The site on this RelE/ParE family toxin, from a type II toxin-antitoxin system of Lentisphaera, is chemically mixed. Leucine, isoleucine and methionine side chains lie among amides and acids on a mostly helical surface, so a binder must cover nonpolar patches without stranding the polar groups beside them.

Target sequence: MSNSYKLSNKATQDLIDIMNYTLEEWGSTQVEVYTEQLEHRLQSTSTFPDIGRKHPMLPSHIYYIAEGKHYIFYKKTKTGIEVLRLLHHSVDFIARLSDKL

Starting design, an 80-residue minibinder: EEEEEEEDNEEKLMIQIMEAIIERILRALKEAEEEEEGDEGEVEKKRRKIKKLIKVLFVLLRLFLRYLRRRRRRRRRRRQ

Predicted complex (target, then binder):
Amino acid sequence: MSNSYKLSNKATQDLIDIMNYTLEEWGSTQVEVYTEQLEHRLQSTSTFPDIGRKHPMLPSHIYYIAEGKHYIFYKKTKTGIEVLRLLHHSVDFIARLSDKL
Amino acid sequence: EEEEEEEDNEEKLMIQIMEAIIERILRALKEAEEEEEGDEGEVEKKRRKIKKLIKVLFVLLRLFLRYLRRRRRRRRRRRQ
């Protein structure tokens, strides 16, 4: 069974925002590094979806795992994972995620 | 076998993100045309957003071309 990941519309916008900020603050090399690191993390998480953590204040189907200064929030799918959000460690993710779910 | 899977996944993310950026640029251009009458501040804001998106797009394109170059080198090694 092949493992895959996909990004929701909101996760895609989150990533674009992170890339814009990273480019502006640290330059293009850091954008490349972050993209490669994120790709590796998403692939490994799609292969082992249970490696993520749960939070008691979030719905039970939401998992999260750290990558750099951000959390990757995702749910399991039949073929792997769907990334729901990419939020900075300092963001109140309970507030951000509870209004959607 | 494994090589093909790895190459497909790496290509997938970069292509998916680049397509999403292009879509957002096109949307912002259309919205700027619709607002050019009487809302100069919003047009300029969209123009700045488009510039940032184009810069990120070129960074990702460069990364993608580097990936394709690595893939081509690996395929040549295996045939030799």

The structures here are models, and every effect on binding is a prediction drawn from them. The binder meets the site with two helices: helix 1 lies against target residues including Tyr5, Leu7, Leu15 and Ile16, and helix 2 against Met19, Asn20, Glu24 and Glu32. Each mutant carries two binder substitutions and is compared with the template, the best design so far.

## Mutant 1: M14A and V56F

Binder Met14 only grazes target Glu39, while Val56 rests on target Met19 and Asn20. The calculation strongly disfavors the mutant and finds no reliable pose. A phenyl ring may be too bulky where valine fits, though the loss of methionine could also contribute.

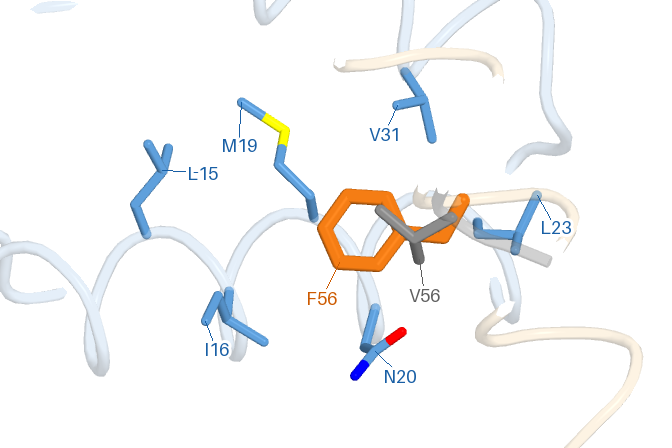
V56F near target Met19, Asn20 and Leu23, with the old side chain gray, the new one orange and target residues blue. Only one of the repeated predictions is pictured each time, with dashes for its possible hydrogen bonds; only those that persist from model to model count as bonds in the text.

## Mutant 2: E6M and V56N

Binder Glu6 has no stable contact, and Val56 again starts against target Met19 and Asn20. This pair is favored by the calculation and becomes the template.

Asn56 hydrogen-bonds to target Asn20 and Glu24 and packs against Leu23, while Met6 makes no lasting contact. The pose shifts, letting binder Asn9 bond to the backbone of target Asn3 but bringing binder Glu10 near the like charge of target Glu39. A small amide plausibly suits this polar patch, although its effect is not isolated.

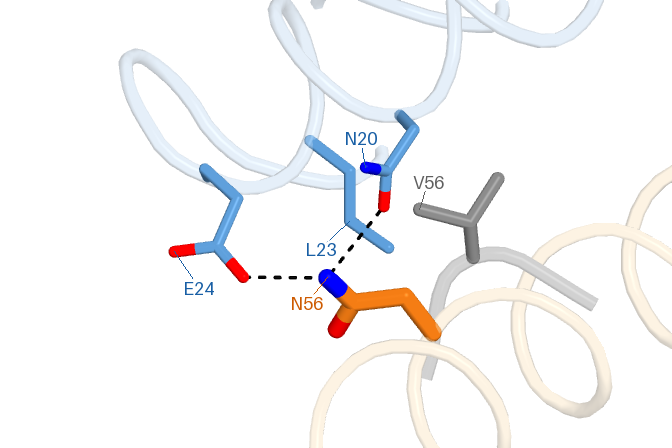
V56N with target Asn20, Leu23 and Glu24.

## Mutant 3: Q16G and A20M

Binder Gln16 hydrogen-bonds to target Thr12 and the Leu7 backbone; Ala20 lightly brushes target Thr12, Gln13 and Ile16. The mutant is heavily disfavored, and no convincing complex emerges. Glycine gives up those bonds, and methionine may crowd a space that alanine fits.

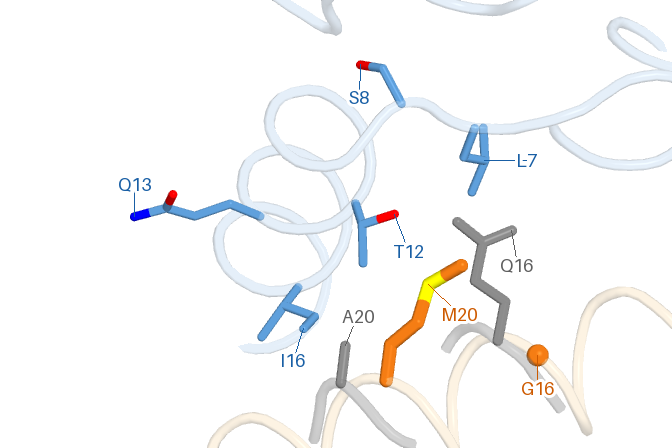
A20M and Q16G with target Leu7, Thr12, Gln13 and Ile16.

## Mutant 4: N9V and F64R

Binder Asn9 bonds to target Gln43 and the Asn3 backbone, and Phe64 lies on target Met19 and Thr35. Here the calculation is strongly unfavorable, leaving the pose uncertain. Valine lacks side-chain hydrogen bonds and arginine brings charge to a largely nonpolar contact, so either could be responsible.

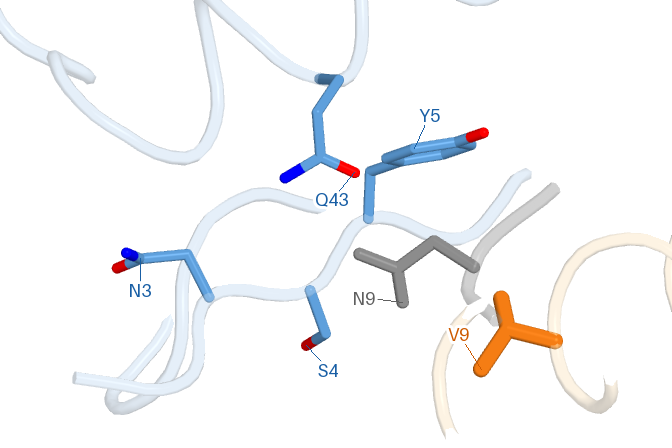
N9V with target Asn3, Ser4, Tyr5 and Gln43.

## Mutant 5: I17Y and Y67R

Binder Ile17 packs against target Leu15, whereas Tyr67 hardly reaches target Glu36. The pair is disfavored by a wide margin, with no dependable placement. Tyrosine may be too large for the space beside Leu15, but a cost from Arg67 cannot be excluded.

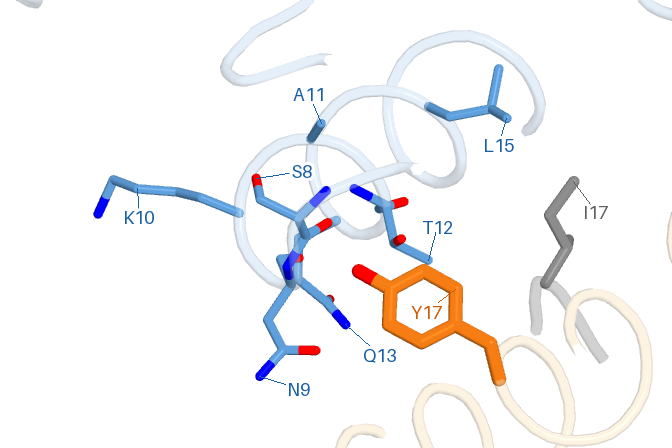
I17Y with target Ala11, Thr12 and Leu15.

## Mutant 6: I21W and K52P

Binder Ile21 covers target Ile16, and Lys52 forms a salt bridge with target Glu24. The calculation sharply disfavors this mutant and cannot settle on a pose. Proline removes the charge and tends to disrupt helices, while tryptophan may overfill the contact with Ile16.

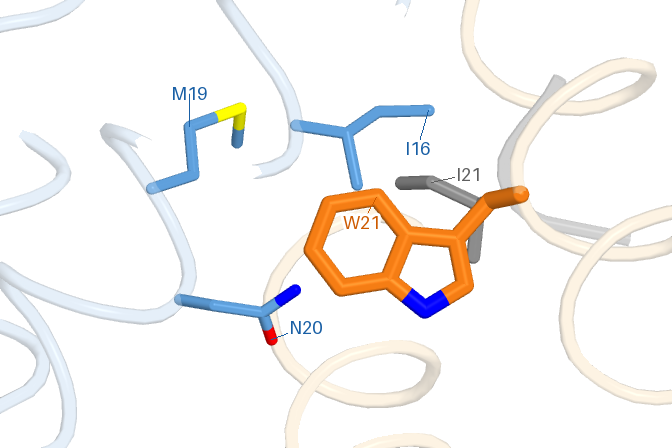
I21W with target Ile16, Met19 and Asn20.

## Mutant 7: I21N and L63N

Binder Ile21 sits on target Ile16, and Leu63 on target Ser28, Val31 and Glu32. The result is strongly disfavored, with no trustworthy structure of the complex. Replacing aliphatic side chains with amides probably weakens packing along both helices.

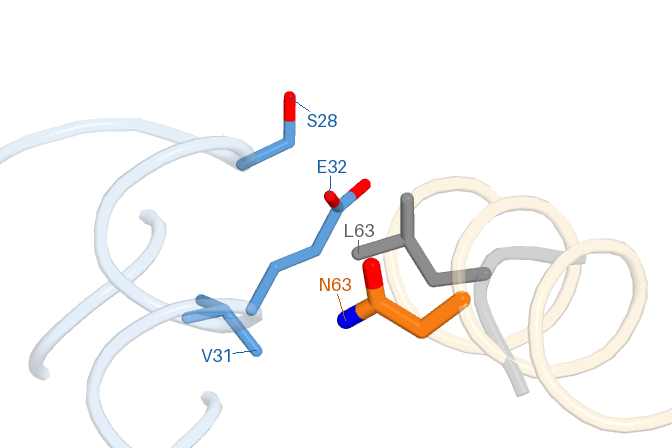
L63N with target Ser28, Val31 and Glu32.

## Mutant 8: R27E and N56S

Binder Arg27 has no persistent partner; Asn56 bonds to target Asn20 and Glu24 and touches Leu23. By the calculation, the mutant is greatly disfavored.

Ser56 keeps only the bond to Asn20, and the salt bridge from binder Lys52 to target Glu24 disappears. Serine may be too short to span this patch. Glu27 makes no steady contact, though its reversed charge could act indirectly.

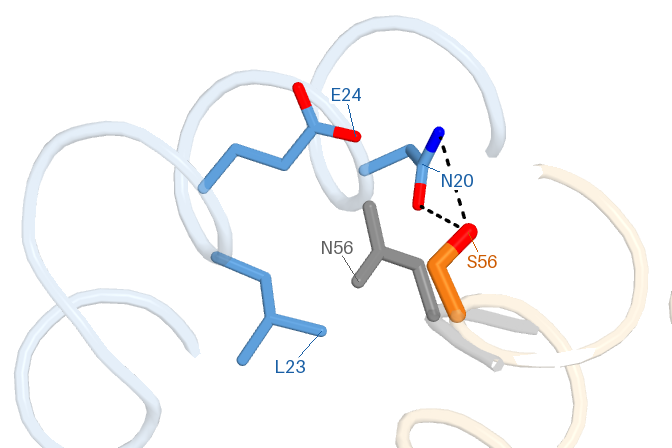
N56S with target Asn20, Leu23 and Glu24.

## Mutant 9: N56A and F64L

Binder Asn56 engages target Asn20, Leu23 and Glu24, and Phe64 contacts target Met19 and Thr35. Together the substitutions are heavily disfavored, and the binder's placement becomes unclear. Both side chains shrink, so lost surface contact and lost hydrogen bonds are plausible causes.

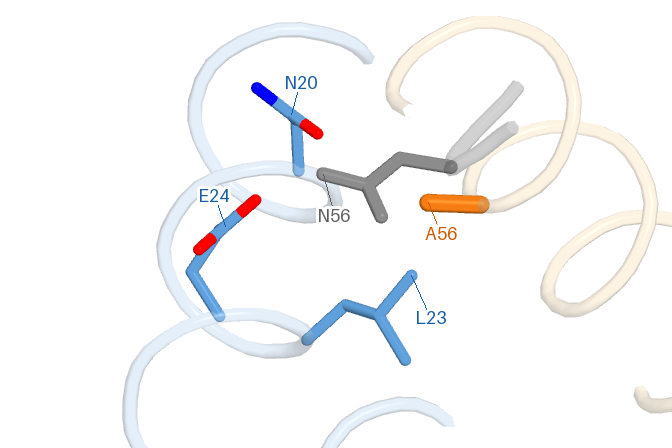
N56A with target Asn20, Leu23 and Glu24.

## Mutant 10: E10K and L13F

Binder Glu10 sits against the like-charged target Glu39, and Leu13 packs on target Tyr5 and Leu7. The calculation favors this mutant, which takes over as the template.

In a shifted pose, Phe13 keeps those partners and also reaches target Leu15, Thr35, Glu39 and Leu42. Lys10 lies against Glu39. Fuller packing and relief of repulsion probably both help, though their shares are unknown. Binder Asn56 loses its bond to target Glu24, so that bond appears dispensable.

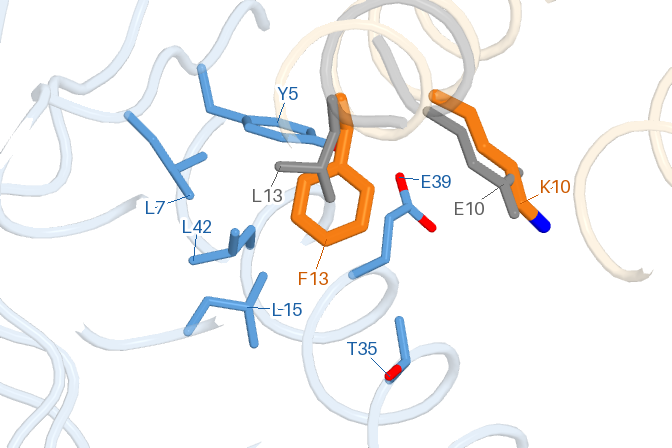
L13F and E10K with target Tyr5, Leu7, Leu15, Thr35, Glu39 and Leu42.

## Mutant 11: N9D and I17E

Binder Asn9 bonds to target Gln43 and the Asn3 backbone, while Ile17 now touches target Thr12 and Leu15. This combination is strongly disfavored and yields no credible pose. Burying a glutamate against Leu15 would be costly, and aspartate lacks the donor group of asparagine.

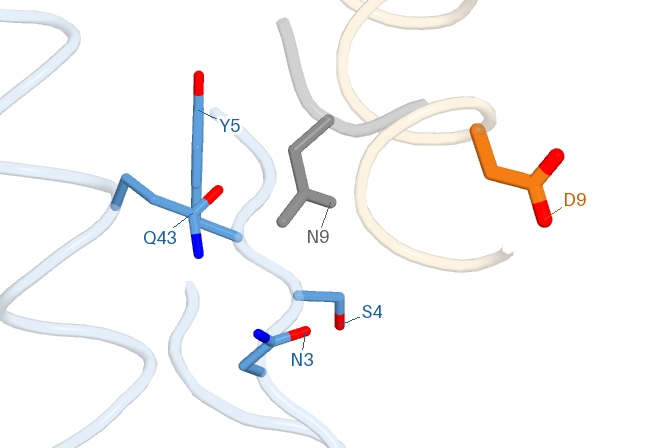
N9D with target Asn3, Ser4, Tyr5 and Gln43.

## Mutant 12: Q16G and R24N

Binder Gln16 bonds to target Thr12 and the Leu7 backbone. Arg24 bonds to target Gln13, packs against Ile16 and pairs with Asp17. The calculation is essentially indifferent, and the template stays.

Gly16 has no steady contact, and Asn24 retains only a bond to Gln13. The contacts do not explain why these losses cost so little. Tolerance of Q16G here points toward A20M as the problem in mutant 3, although the template was different.

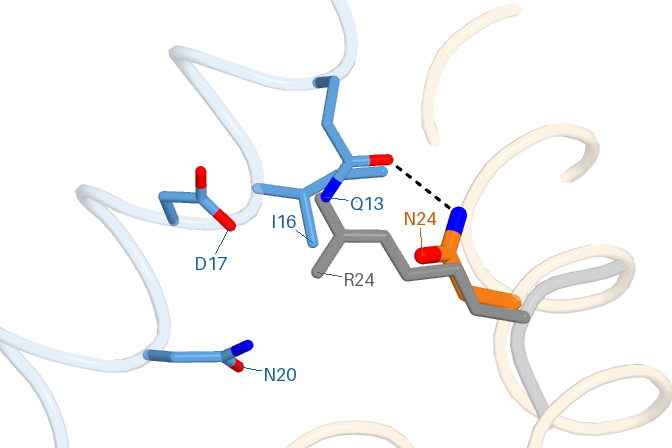
R24N with target Gln13, Ile16, Asp17 and Asn20.

## Mutant 13: I17E and L60R

Binder Ile17 lies on target Thr12 and Leu15, and Leu60 on target Met19. The mutant is disfavored by a large margin, with no well-defined complex. Each substitution puts a charge against nonpolar surface, where shedding water is probably expensive.

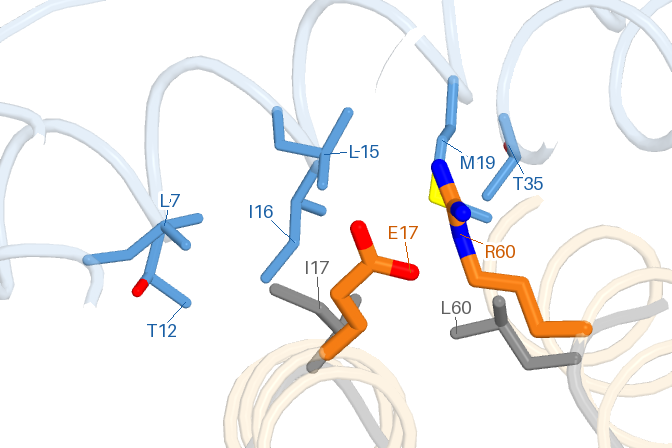
I17E and L60R with target Thr12, Leu15, Ile16 and Met19.

## Mutant 14: N9D and I21L

Binder Asn9 bonds to target Gln43 and the Asn3 backbone, and Ile21 covers target Ile16. The pair is neither favored nor disfavored to any real extent, so it is not carried forward.

Asp9 loses those bonds but stays against target Ser4 and Tyr5, with a backbone hydrogen bond to Tyr5. Leu21 preserves the Ile16 contact, as expected for a similar aliphatic group. Since N9D is tolerated here, I17E is the likelier cause of the drop in mutant 11.

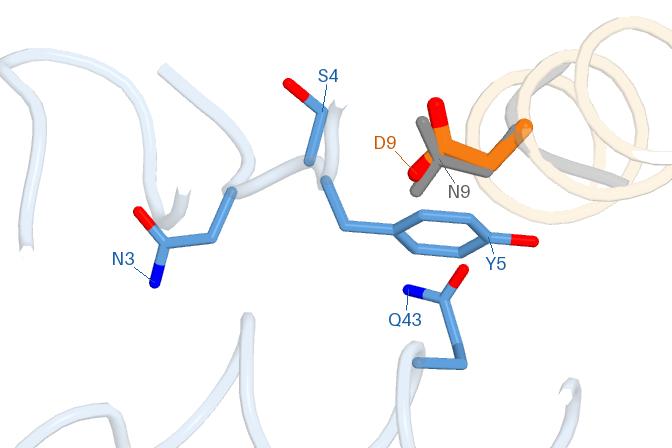
N9D with target Asn3, Ser4, Tyr5 and Gln43.

## Mutant 15: F13H and L63V

Binder Phe13 fills the pocket around target Tyr5, Leu7, Leu15 and Leu42, and Leu63 rests on target Glu32 and Glu36. The calculation strongly disfavors the change.

His13 hydrogen-bonds to and packs on Tyr5 but leaves the rest of the pocket, and Val63 keeps only Glu32. As the pose shifts, binder Asn9 loses target Asn3, Ser4 and Tyr5. The new polar bonds apparently cannot replace the lost packing.

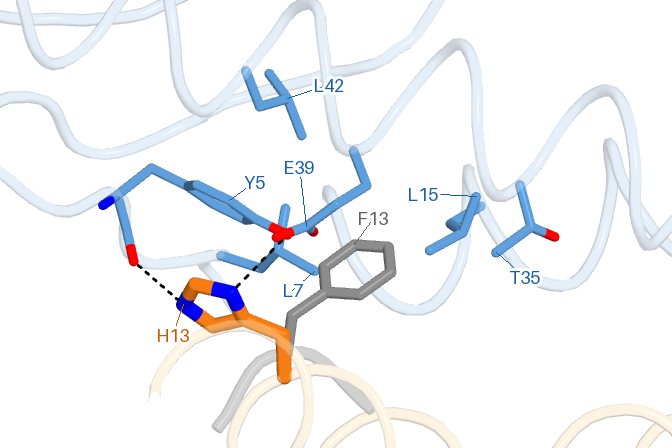
F13H with target Tyr5, Leu7, Leu15, Thr35, Glu39 and Leu42.

## Mutant 16: E5Q and M14Y

Binder Glu5 touches target Asn3, and Met14 has no stable contact. The mutant is favored by the calculation and replaces the template.

Gln5 packs against target Asn3 and Ser4, and Tyr14 hydrogen-bonds to target Glu36. Binder Met6 gains a backbone hydrogen bond with target Gln43, and binder Asn9 bonds to the target Tyr5 backbone, while binder Arg66 loses a salt bridge to Glu36. Tyrosine's reach and the removal of an acid may both help.

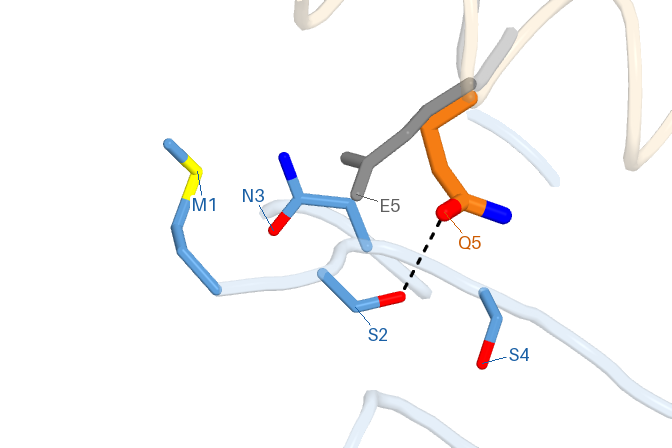
E5Q with target Met1, Ser2, Asn3 and Ser4.

## What the target asks of a binder

The best design overall is mutant 16, carrying E5Q, E6M, E10K, L13F, M14Y and V56N. The calculation strongly favors it over the start and models its interface with confidence.

Final sequence: EEEEQMEDNKEKFYIQIMEAIIERILRALKEAEEEEEGDEGEVEKKRRKIKKLIKNLFVLLRLFLRYLRRRRRRRRRRRQ

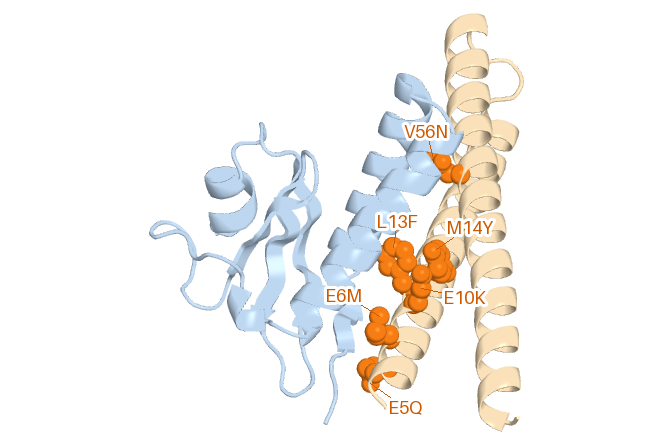
The final complex, with the target pale blue, the binder pale orange and side chains that differ from the start as orange spheres.

The predictions favor a nonpolar core: binder Phe13 in the pocket of target Tyr5, Leu7, Leu15 and Leu42, Ile17 against target Leu15, isoleucine or leucine at 21 against target Ile16, and Leu60 against target Met19. Binder Leu63 and Phe64 also seem worth keeping.

Around that core, they favor matched polar groups. Binder Asn56 meets target Asn20, Tyr14 donates to target Glu36, and Gln5 and Asn9 lie along the target's N-terminus. Among the binder's basic residues, Lys10 pairs with target Glu36 and Glu39, Lys52 with Glu24, and Arg62 and Arg66 with Glu32. Binder positions 9, 16 and 24 tolerate some change.

The predictions argue against charged or polar groups in the core, an acid facing target Glu39, proline in helix 2, added bulk at binder positions 17, 20, 21 and 56, and serine or alanine at 56. Because the substitutions come in pairs, each single-position preference remains an inference.